Fitting an antibody to an acidic surface on an Empedobacter protein

A protein surface made of strands and loops, with carboxylates scattered among small polar residues and a few hydrophobic side chains, poses a problem of exchange. A binder has to displace water from the polar groups and offer suitable partners in return, while also fitting against the nonpolar patches. Such a site is found on our target, a carboxypeptidase-like regulatory domain-containing protein from an unclassified Empedobacter.

The target sequence, which may be one domain of the protein, is: MNKKLYSLKKIFFLTALFGGTFLFAQTKVTGTVEDVNGPIDQATVNVKGTNITTTTDADGLYQLTLEPGKYEIIVSKIGEPTTTQTINVLDENEISLDFFLQSIRILILAKSF

The binder is an antibody Fv, and its starting sequences are: VH: QVQLKESGPGLVAPSQSLSITCTVSGFSLTKYKVNWVRQPPGKGLEWLGMIYYNGSAKYNSALKSRLSISKDNSKSQVFLKMNSLHTDDTARYYCARVERSSMHYWGQGTTLTVSS VL: DIQMTQSPASLSASVGETVTITCRASGNINNNLAWYQQKQGKSPQLLVYYADKLRDGVPSRFSGSGSGTQYSLKINSLQPEDFGSYYCQHHYIWPFTFGGGTKLEIK

Co-folded model of the target and the binder:
């Protein structure tokens, strides 16, 4: 029965060989972290409340792999305020999410009016 | 000074392939992302794709099967290639330099007409 | 894909008036939004990035605001050179879609 429905879902189920349960695709979340000076090397990208973390490379690029769910993704670099974005992962193969970090000086000026 | 200039064939028959070249000056393609955007006559803007510093690219999902973006850093050129052209692909095609996730510098655009 | 709904589609106003153009995203874009101006026969030009940051050289009569799914471009004290088309675009989750545009005509 399910074998005939399998043709379009074979990509969906190929990852099941690795996971035991065959049901959840993983989504690649990629992007850049930048500030006013361009891409940021070695920024930390962390999923809030988890141990899922990575860092950006010399081009400011990062990659995470996530199952379906709602996440808060926190980006930090020493000397910069953290930046957070919420993402809702459904069944996408890949999501691109870029971050722009503001310096503490820029944030102080914006609050002062 | 930052400049981008698109060049392409102008007129192409349906079902043929397109190649448009974006020649840049005043900056390095190893330090900036570049977007491609098109605009059909009398219509709005459509994002086509973006090429990253390292040469990887992201594409408009509706066009991904027909679309390829590449670059040659040493020649300061970004390439947009599109196969299986339709009359609906008639548009002005722009390249633009991305900074802080937005297109701060645009080329003048080049017009492609797809007609028999 | 996140769709951007821009309103109004066209707008007529007099020099000196204040106008507001709005853009609604079909999902939260966390201020990942830009505004572009396109004068007839010209390339688009960036006005505002990250929802509320004015590009250097853009007159201060332009301002962006909003959050979540609702965003606005405000033009105070319209000048003759402000007529043209305005587009929003998100740069949150790819693909980076544009709004349908607003044609601003000066009376």
């Amino acid at each position: 029965m399910n074998k005939k429905l399998y043709s379009l879902k074979k990509i969906f189920f190929l990852t099941a060989l690795f996971g035991g349960t065959f049901l959840f695709a993983q989504t690649k979340v990629t992007g850049t972290v930048e500030d006013v000076n361009g891409p940021i090397d070695q920024a930390t990208v962390n999923v809030k409340g988890t141990n899922i973390t990575t860092t950006t490379d010399a081009d400011g690029l990062y990659q995470l792999t996530l199952e379906p769910g709602k996440y808060e993704i926190i980006v930090s670099k020493i000397g910069e305020p953290t930046t957070t974005q919420t993402i809702n992962v459904l069944d996408e193969n890949e999501i691109s999410l870029d971050f722009f970090l503001q310096s503490i000086r820029i944030l102080i000026l914006a609050k002062s009016f | 000074q930052v400049q981008l200039k698109e060049s392409g064939p102008g007129l192409v028959a349906p079902s043929q392939s397109l190649s448009i070249t974006c020649t840049v000056s005043g900056f390095s393609l190893t330090k900036y992302k570049v977007n491609w955007v098109r605009q059909p006559p009398g219509k709005g803007l459509e994002w086509l794709g973006m090429i990253y510093y390292n040469g990887s690219a992201k594409y408009n999902s509706a066009l991904k099967s027909r679309l390829s973006i590449s670059k040659d850093n040493s020649k300061s050129q970004v390439f947009l290639k599109m196969n299986s052209l339709h009359t609906d692909d008639t548009a002005r095609y722009y390249c633009a330099r991305v900074e802080r996730s937005s297109m701060h510098y645009w080329g003048q655009g080049t017009t492609l007409t797809v007609s028999s | 894909d996140i769709q951007m709904t821009q309103s109004p589609a066209s707008l007529s106003a007099s020099v000196g008036e204040t106008v507001t153009i709005t853009c609604r995203a079909s999902g939260n874009i966390n201020n990942n939004l830009a505004w572009y101006q396109q004068k007839q026969g010209k390339s688009p030009q960036l006005l505002v990035y990250y929802a509320d940051k004015l590009r250097d050289g853009v007159p201060s009569r332009f301002s962006g605001s909003g959050s979540g799914t609702q965003y606005s471009l405000k033009i105070n004290s319209l000048q003759p050179e402000d007529f043209g088309s305005y587009y929003c675009q998100h740069h949150y989750i790819w693909p980076f879609t544009f709004g349908g545009g607003t044609k601003l005509e000066i009376k």

Every structure here is a model, and every effect on binding is computed rather than measured. Residues are numbered sequentially along each chain, without an antibody numbering scheme. Binder residues carry the label VH or VL, and unlabelled residues belong to the target. Each mutant is made from the incumbent, the best design so far, and compared with it.

In the starting model, VH Lys33 forms a hydrogen bond to Thr32 and a salt bridge with Asp98, while VH Lys58 pairs with Glu94. VH Tyr52 rests against Thr32 and Leu61. VH Tyr53 covers Thr32, Pro39 and Asp59 and hydrogen-bonds to Glu34, and VH Arg100 lies against Phe100. VL Asn30 hydrogen-bonds to the backbone of Thr86, VL Ile93 meets Ile95, and VL Trp94 meets Ser96.

VH p.Ser101Arg, in CDR-H3, is predicted to weaken binding. The serine only grazes Asp98, and with arginine the complex cannot be modelled reliably. A positive charge near an aspartate looks attractive, but there may be too little room for so long a side chain.

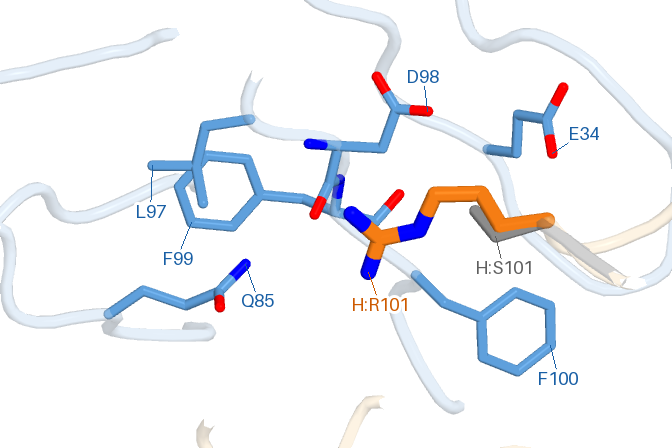
VH p.Ser101Arg is laid onto the earlier design's pose near Glu34, Asp98 and Phe100, with the old side chain gray, the new one orange and target residues blue. These views use one predicted model apiece and draw its polar contacts as dashes; the text follows the consensus of the predictions, so the two can differ.

VH p.Arg100Lys, also in CDR-H3, leaves predicted binding essentially unchanged. Lysine lies against Phe100 as arginine does. Both offer a long aliphatic stem and a positive tip, which suggests that the aromatic ring accepts either. The incumbent stays.

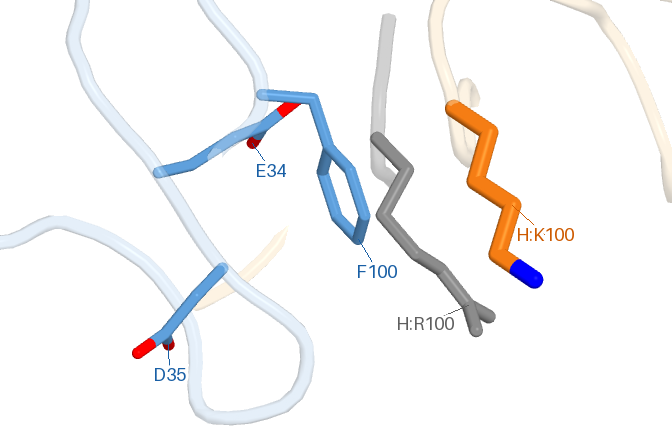
VH p.Arg100Lys is shown with Glu34, Asp35 and Phe100.

VH p.Lys33Asn + VL p.Ile93Glu is predicted to weaken binding greatly, and no dependable arrangement of the complex emerges. The CDR-H1 edit removes the lysine that engages Thr32 and Asp98. The CDR-L3 edit puts a carboxylate where a hydrophobic side chain meets Ile95, on an already acidic target. Either could be costly, and this mutant cannot separate them.

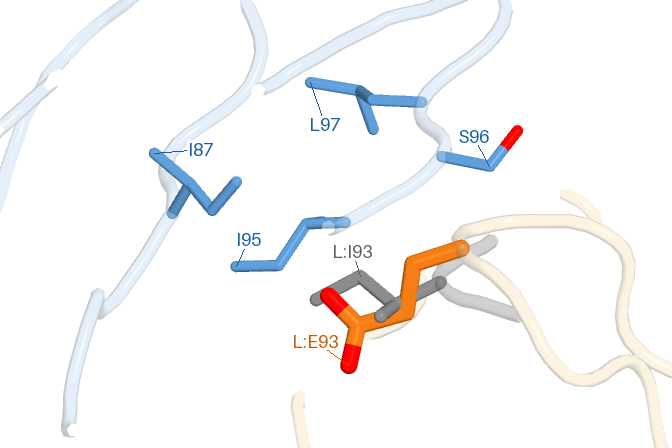
VL p.Ile93Glu is laid onto the earlier design's pose beside Ile87, Ile95 and Ser96.

VH p.Lys33Gln alone also brings a large predicted loss of binding, again with an uncertain pose. Glutamine could in principle hydrogen-bond to Thr32, but it cannot form a salt bridge with Asp98. The lysine's charge and reach therefore seem important. Their loss could account for the asparagine mutant too, although that does not show VL p.Ile93Glu to be harmless.

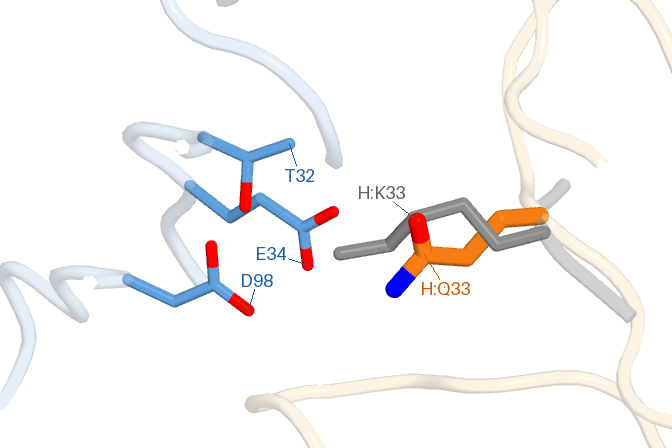
VH p.Lys33Gln is shown with Thr32, Glu34 and Asp98.

With VH p.Tyr53Arg + VL p.Tyr92Leu, predicted binding is much weaker. The CDR-H2 tyrosine supplies a flat surface for Thr32, Pro39 and Asp59 as well as a hydrogen bond to Glu34, whereas the CDR-L3 tyrosine only brushes Ile87 and Ser96. The mutant has no trustworthy pose from which to read new contacts, and the loss cannot be assigned to either ring.

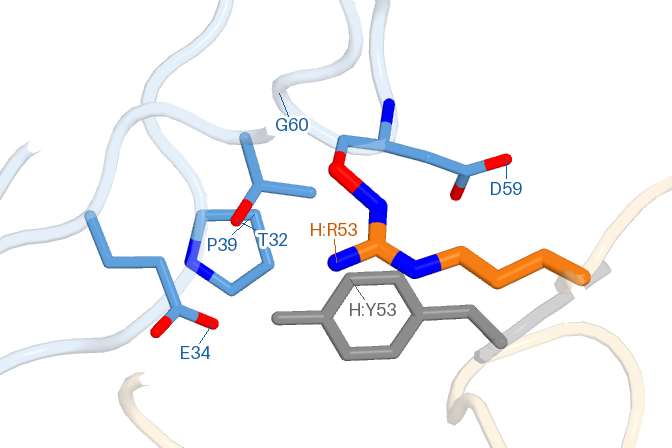
VH p.Tyr53Arg is shown with Thr32, Glu34, Pro39 and Asp59.

VL p.Asn32Gln, in CDR-L1, is predicted to strengthen binding greatly. The asparagine has no consistent partner on the target, while glutamine hydrogen-bonds to Gln85. The amide is the same, so the extra methylene probably supplies the reach it needs. Elsewhere, VH Lys33 settles against Thr32 and VL Ile93 loses its contact with Ile95, so the gain may involve more than the new bond. This mutant becomes the incumbent.

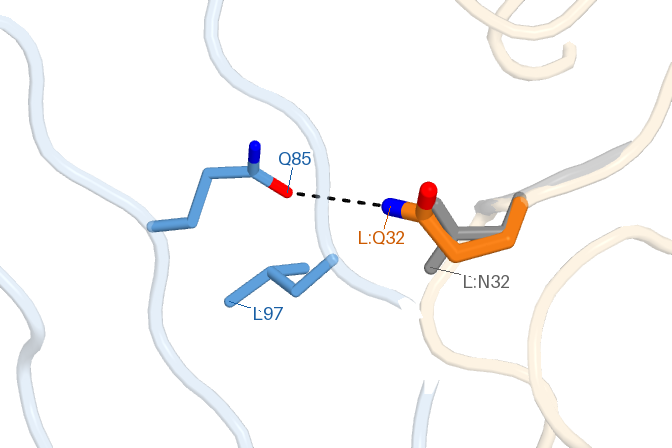
VL p.Asn32Gln is shown with Gln85 and Leu97, with the old binder laid onto the new pose.

VH p.Tyr53Arg + VL p.Tyr50Leu is predicted to weaken binding severely. This time the arginine can be placed: it forms a salt bridge with Glu34, lies against Pro39 and Asp59, and hydrogen-bonds to the Asp59 backbone. However, it lacks the tyrosine's contact with Thr32. VH Tyr52 also leaves Thr32, VH Asn54 leaves Asp59, and a hydrogen bond from the VH Arg100 backbone to Glu34 disappears. In CDR-L2, VL Tyr50 skims Asp98, and leucine makes no lasting contact.

A new salt bridge can thus accompany a poorer interface. The arginine is common to this mutant and the earlier one with VL p.Tyr92Leu, which makes it a reasonable suspect, but it is never tested alone.

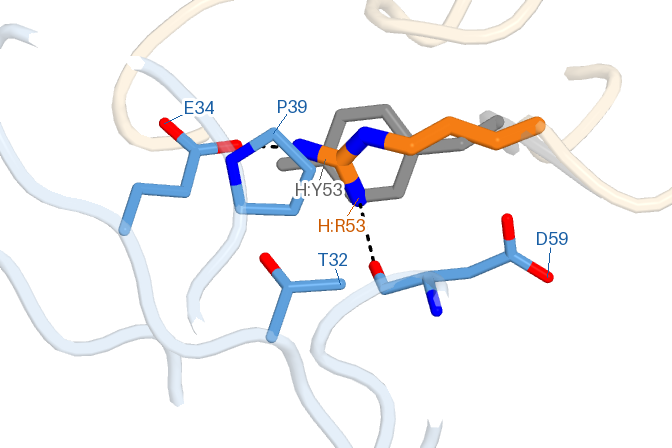
VH p.Tyr53Arg is shown beside Thr32, Glu34, Pro39 and Asp59.

VH p.Asn54Gly + VH p.Lys58Arg, both in CDR-H2, is predicted to strengthen binding. Glycine gives up most of the asparagine's contact with Asp59, arginine keeps the salt bridge with Glu94, and VH Lys33 loses its close fit against Thr32. These contacts do not explain the gain. Glycine may ease the loop's turn, or the guanidinium may suit the carboxylate better, but neither edit is isolated. Both pass into the new incumbent.

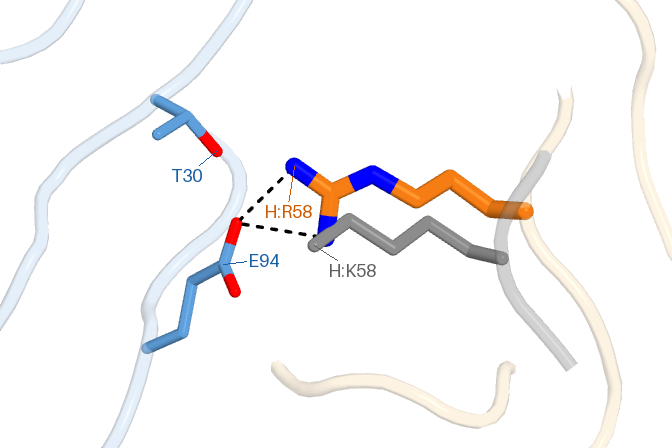
VH p.Lys58Arg is shown with Thr30 and Glu94.

VL p.Phe96Trp, in CDR-L3, is predicted to weaken binding. Phenylalanine sits against Ser96, but tryptophan makes only a glancing contact, and VL Ile93 returning to Ile95 does not compensate. The broader, rigid ring may fit poorly beside this small polar residue.

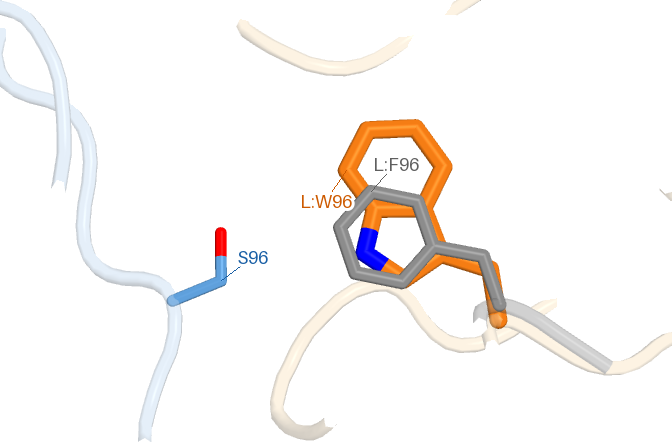
VL p.Phe96Trp is shown with Ser96.

For VL p.Phe96Arg, the prediction is stronger binding. Arginine replaces the ring's nonpolar contact with a hydrogen bond to Ser96. Since arginine is also large, the trouble with tryptophan is unlikely to be size alone: a flexible side chain can probably bring its donors to the serine where a rigid ring cannot. The edit is kept in the new incumbent.

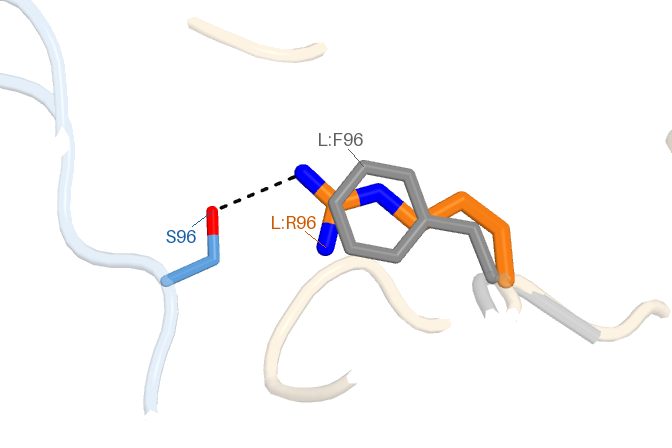
VL p.Phe96Arg is shown with Ser96.

VH p.Gly54Ser + VH p.Ser101Ala makes no appreciable difference to predicted binding. Serine at VH 54 restores closer contact with Asp59. In this incumbent VH Ser101 hydrogen-bonds to Asp98, a bond that alanine cannot keep, and VH Tyr52 also loses contact with Leu61. Small residues may be tolerated at both positions, or a gain may be cancelling a loss. Neither edit is retained.

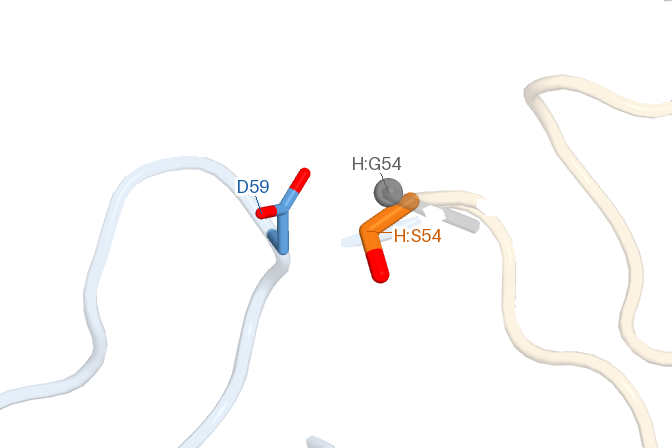
VH p.Gly54Ser is shown with Asp59.

Predicted binding holds level with VL p.Tyr92Trp. The tyrosine now lies against Glu92 and Ile95, and its backbone hydrogen-bonds to that of Ser96. Tryptophan preserves all this, reaches Ile87 and adds a hydrogen bond to Glu92, but VL Asn30 loses its bond to the Thr86 backbone. The exchange appears to be even, and tyrosine stays.

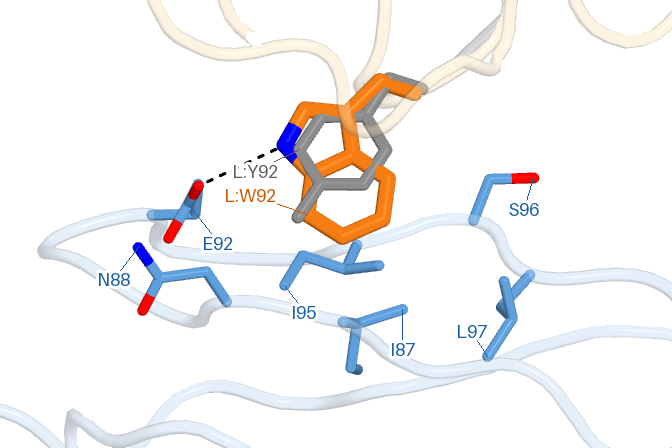
VL p.Tyr92Trp is shown with Ile87, Glu92, Ile95 and Ser96.

VL p.Asn28Glu, in CDR-L1, is predicted to be about neutral and is not carried forward. Asparagine makes faint contacts with Asn88, Leu90 and Glu92, and glutamate only grazes Leu90. VL Gln32 gains a hydrogen bond to the Ser96 backbone without any net benefit. At the rim of the interface, the added charge can probably remain in water.

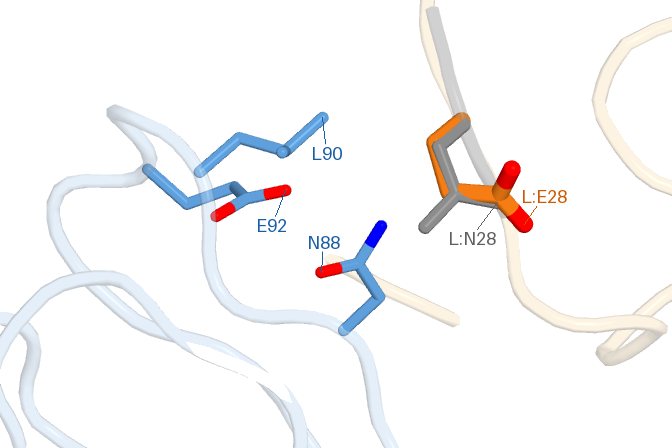
VL p.Asn28Glu is shown with Asn88, Leu90 and Glu92.

VL p.Trp94Asp, in CDR-L3, is predicted to weaken binding. The indole covers Glu94 and Ser96, while aspartate finds no stable partner, although VL Ile93 regains Ile95. The likely costs are the lost surface and a negative charge placed near Glu94.

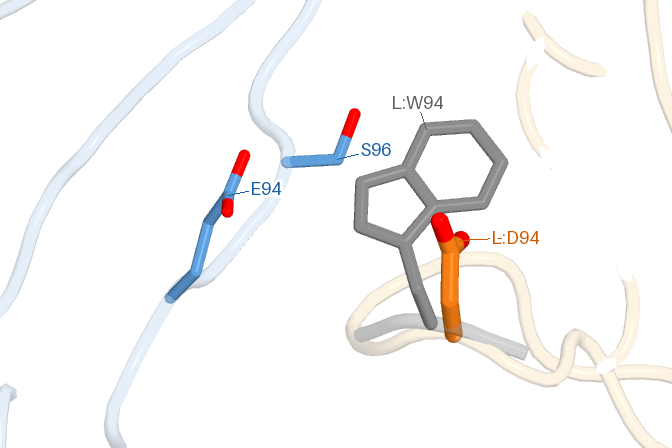
VL p.Trp94Asp is shown with Glu94 and Ser96.

VH p.Arg100Lys, repeated on the present incumbent, again leaves predicted binding much the same. Lysine keeps the contact with Phe100, but the backbone hydrogen bond to Glu34 is absent, which suggests that this bond contributes little. Arginine stays.

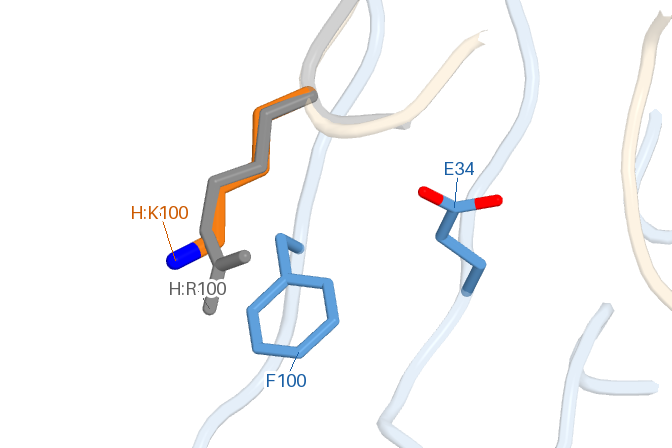
VH p.Arg100Lys is shown with Glu34 and Phe100.

VH p.Tyr32Asn + VL p.Arg96His is predicted to weaken binding sharply. In CDR-H1, the tyrosine's light contact with Val36 vanishes, and neighbouring VH Lys31 comes away from Gly38. Histidine, shorter and mostly neutral, scarcely reaches Ser96 and loses the arginine's hydrogen bond, while VL Ile93 again meets Ile95. This fits a preference for a long, flexible donor at VL 96, but the VH edit may share the responsibility.

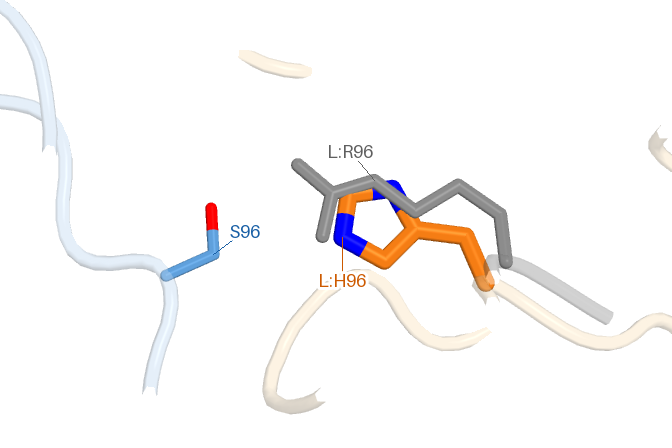
VL p.Arg96His is shown with Ser96.

The best design overall is VH p.Asn54Gly + VH p.Lys58Arg + VL p.Asn32Gln + VL p.Phe96Arg. It is predicted to bind far more strongly than the starting Fv, and its interface is modelled with confidence.

Its sequences are: VH: QVQLKESGPGLVAPSQSLSITCTVSGFSLTKYKVNWVRQPPGKGLEWLGMIYYGGSARYNSALKSRLSISKDNSKSQVFLKMNSLHTDDTARYYCARVERSSMHYWGQGTTLTVSS VL: DIQMTQSPASLSASVGETVTITCRASGNINNQLAWYQQKQGKSPQLLVYYADKLRDGVPSRFSGSGSGTQYSLKINSLQPEDFGSYYCQHHYIWPRTFGGGTKLEIK

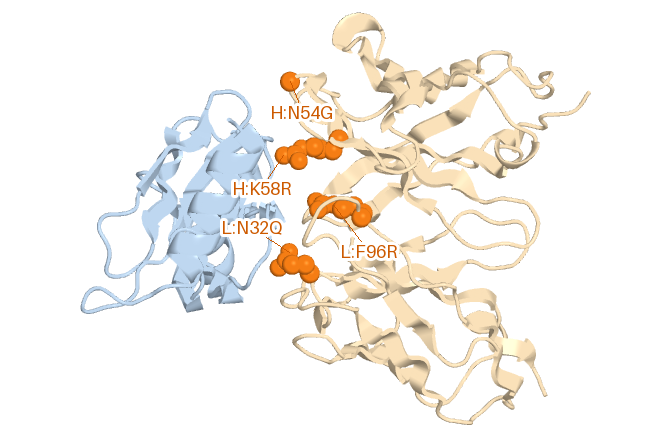
The whole final complex is shown with the target pale blue, the binder pale orange and the side chains that differ from the start as orange spheres.

For this target, the predictions favor positive charges placed where they can reach particular carboxylates: lysine at VH 33 for Asp98, and a basic residue at VH 58 for Glu94, with arginine there and glycine at VH 54 in the best design. They also favor long polar side chains for the neutral strand residues, namely glutamine at VL 32 for Gln85 and arginine at VL 96 for Ser96.

Aromatic residues supply much of the modelled surface fit. VH Tyr52 and VH Tyr53 cover the region around Thr32, VL Trp94 covers Glu94 and Ser96, and either tyrosine or tryptophan serves at VL 92. Arginine and lysine both suit VH 100 against Phe100, and VH 101 appears best kept small.

The predictions argue against neutral amides at VH 33, arginine at VH 101, aspartate at VL 94 and tryptophan at VL 96. Arginine at VH 53, glutamate at VL 93 and histidine at VL 96 are also suspect, though they appear only alongside other edits. Even on this acidic surface, added positive charge seems to help only where the side chain has both room and a partner.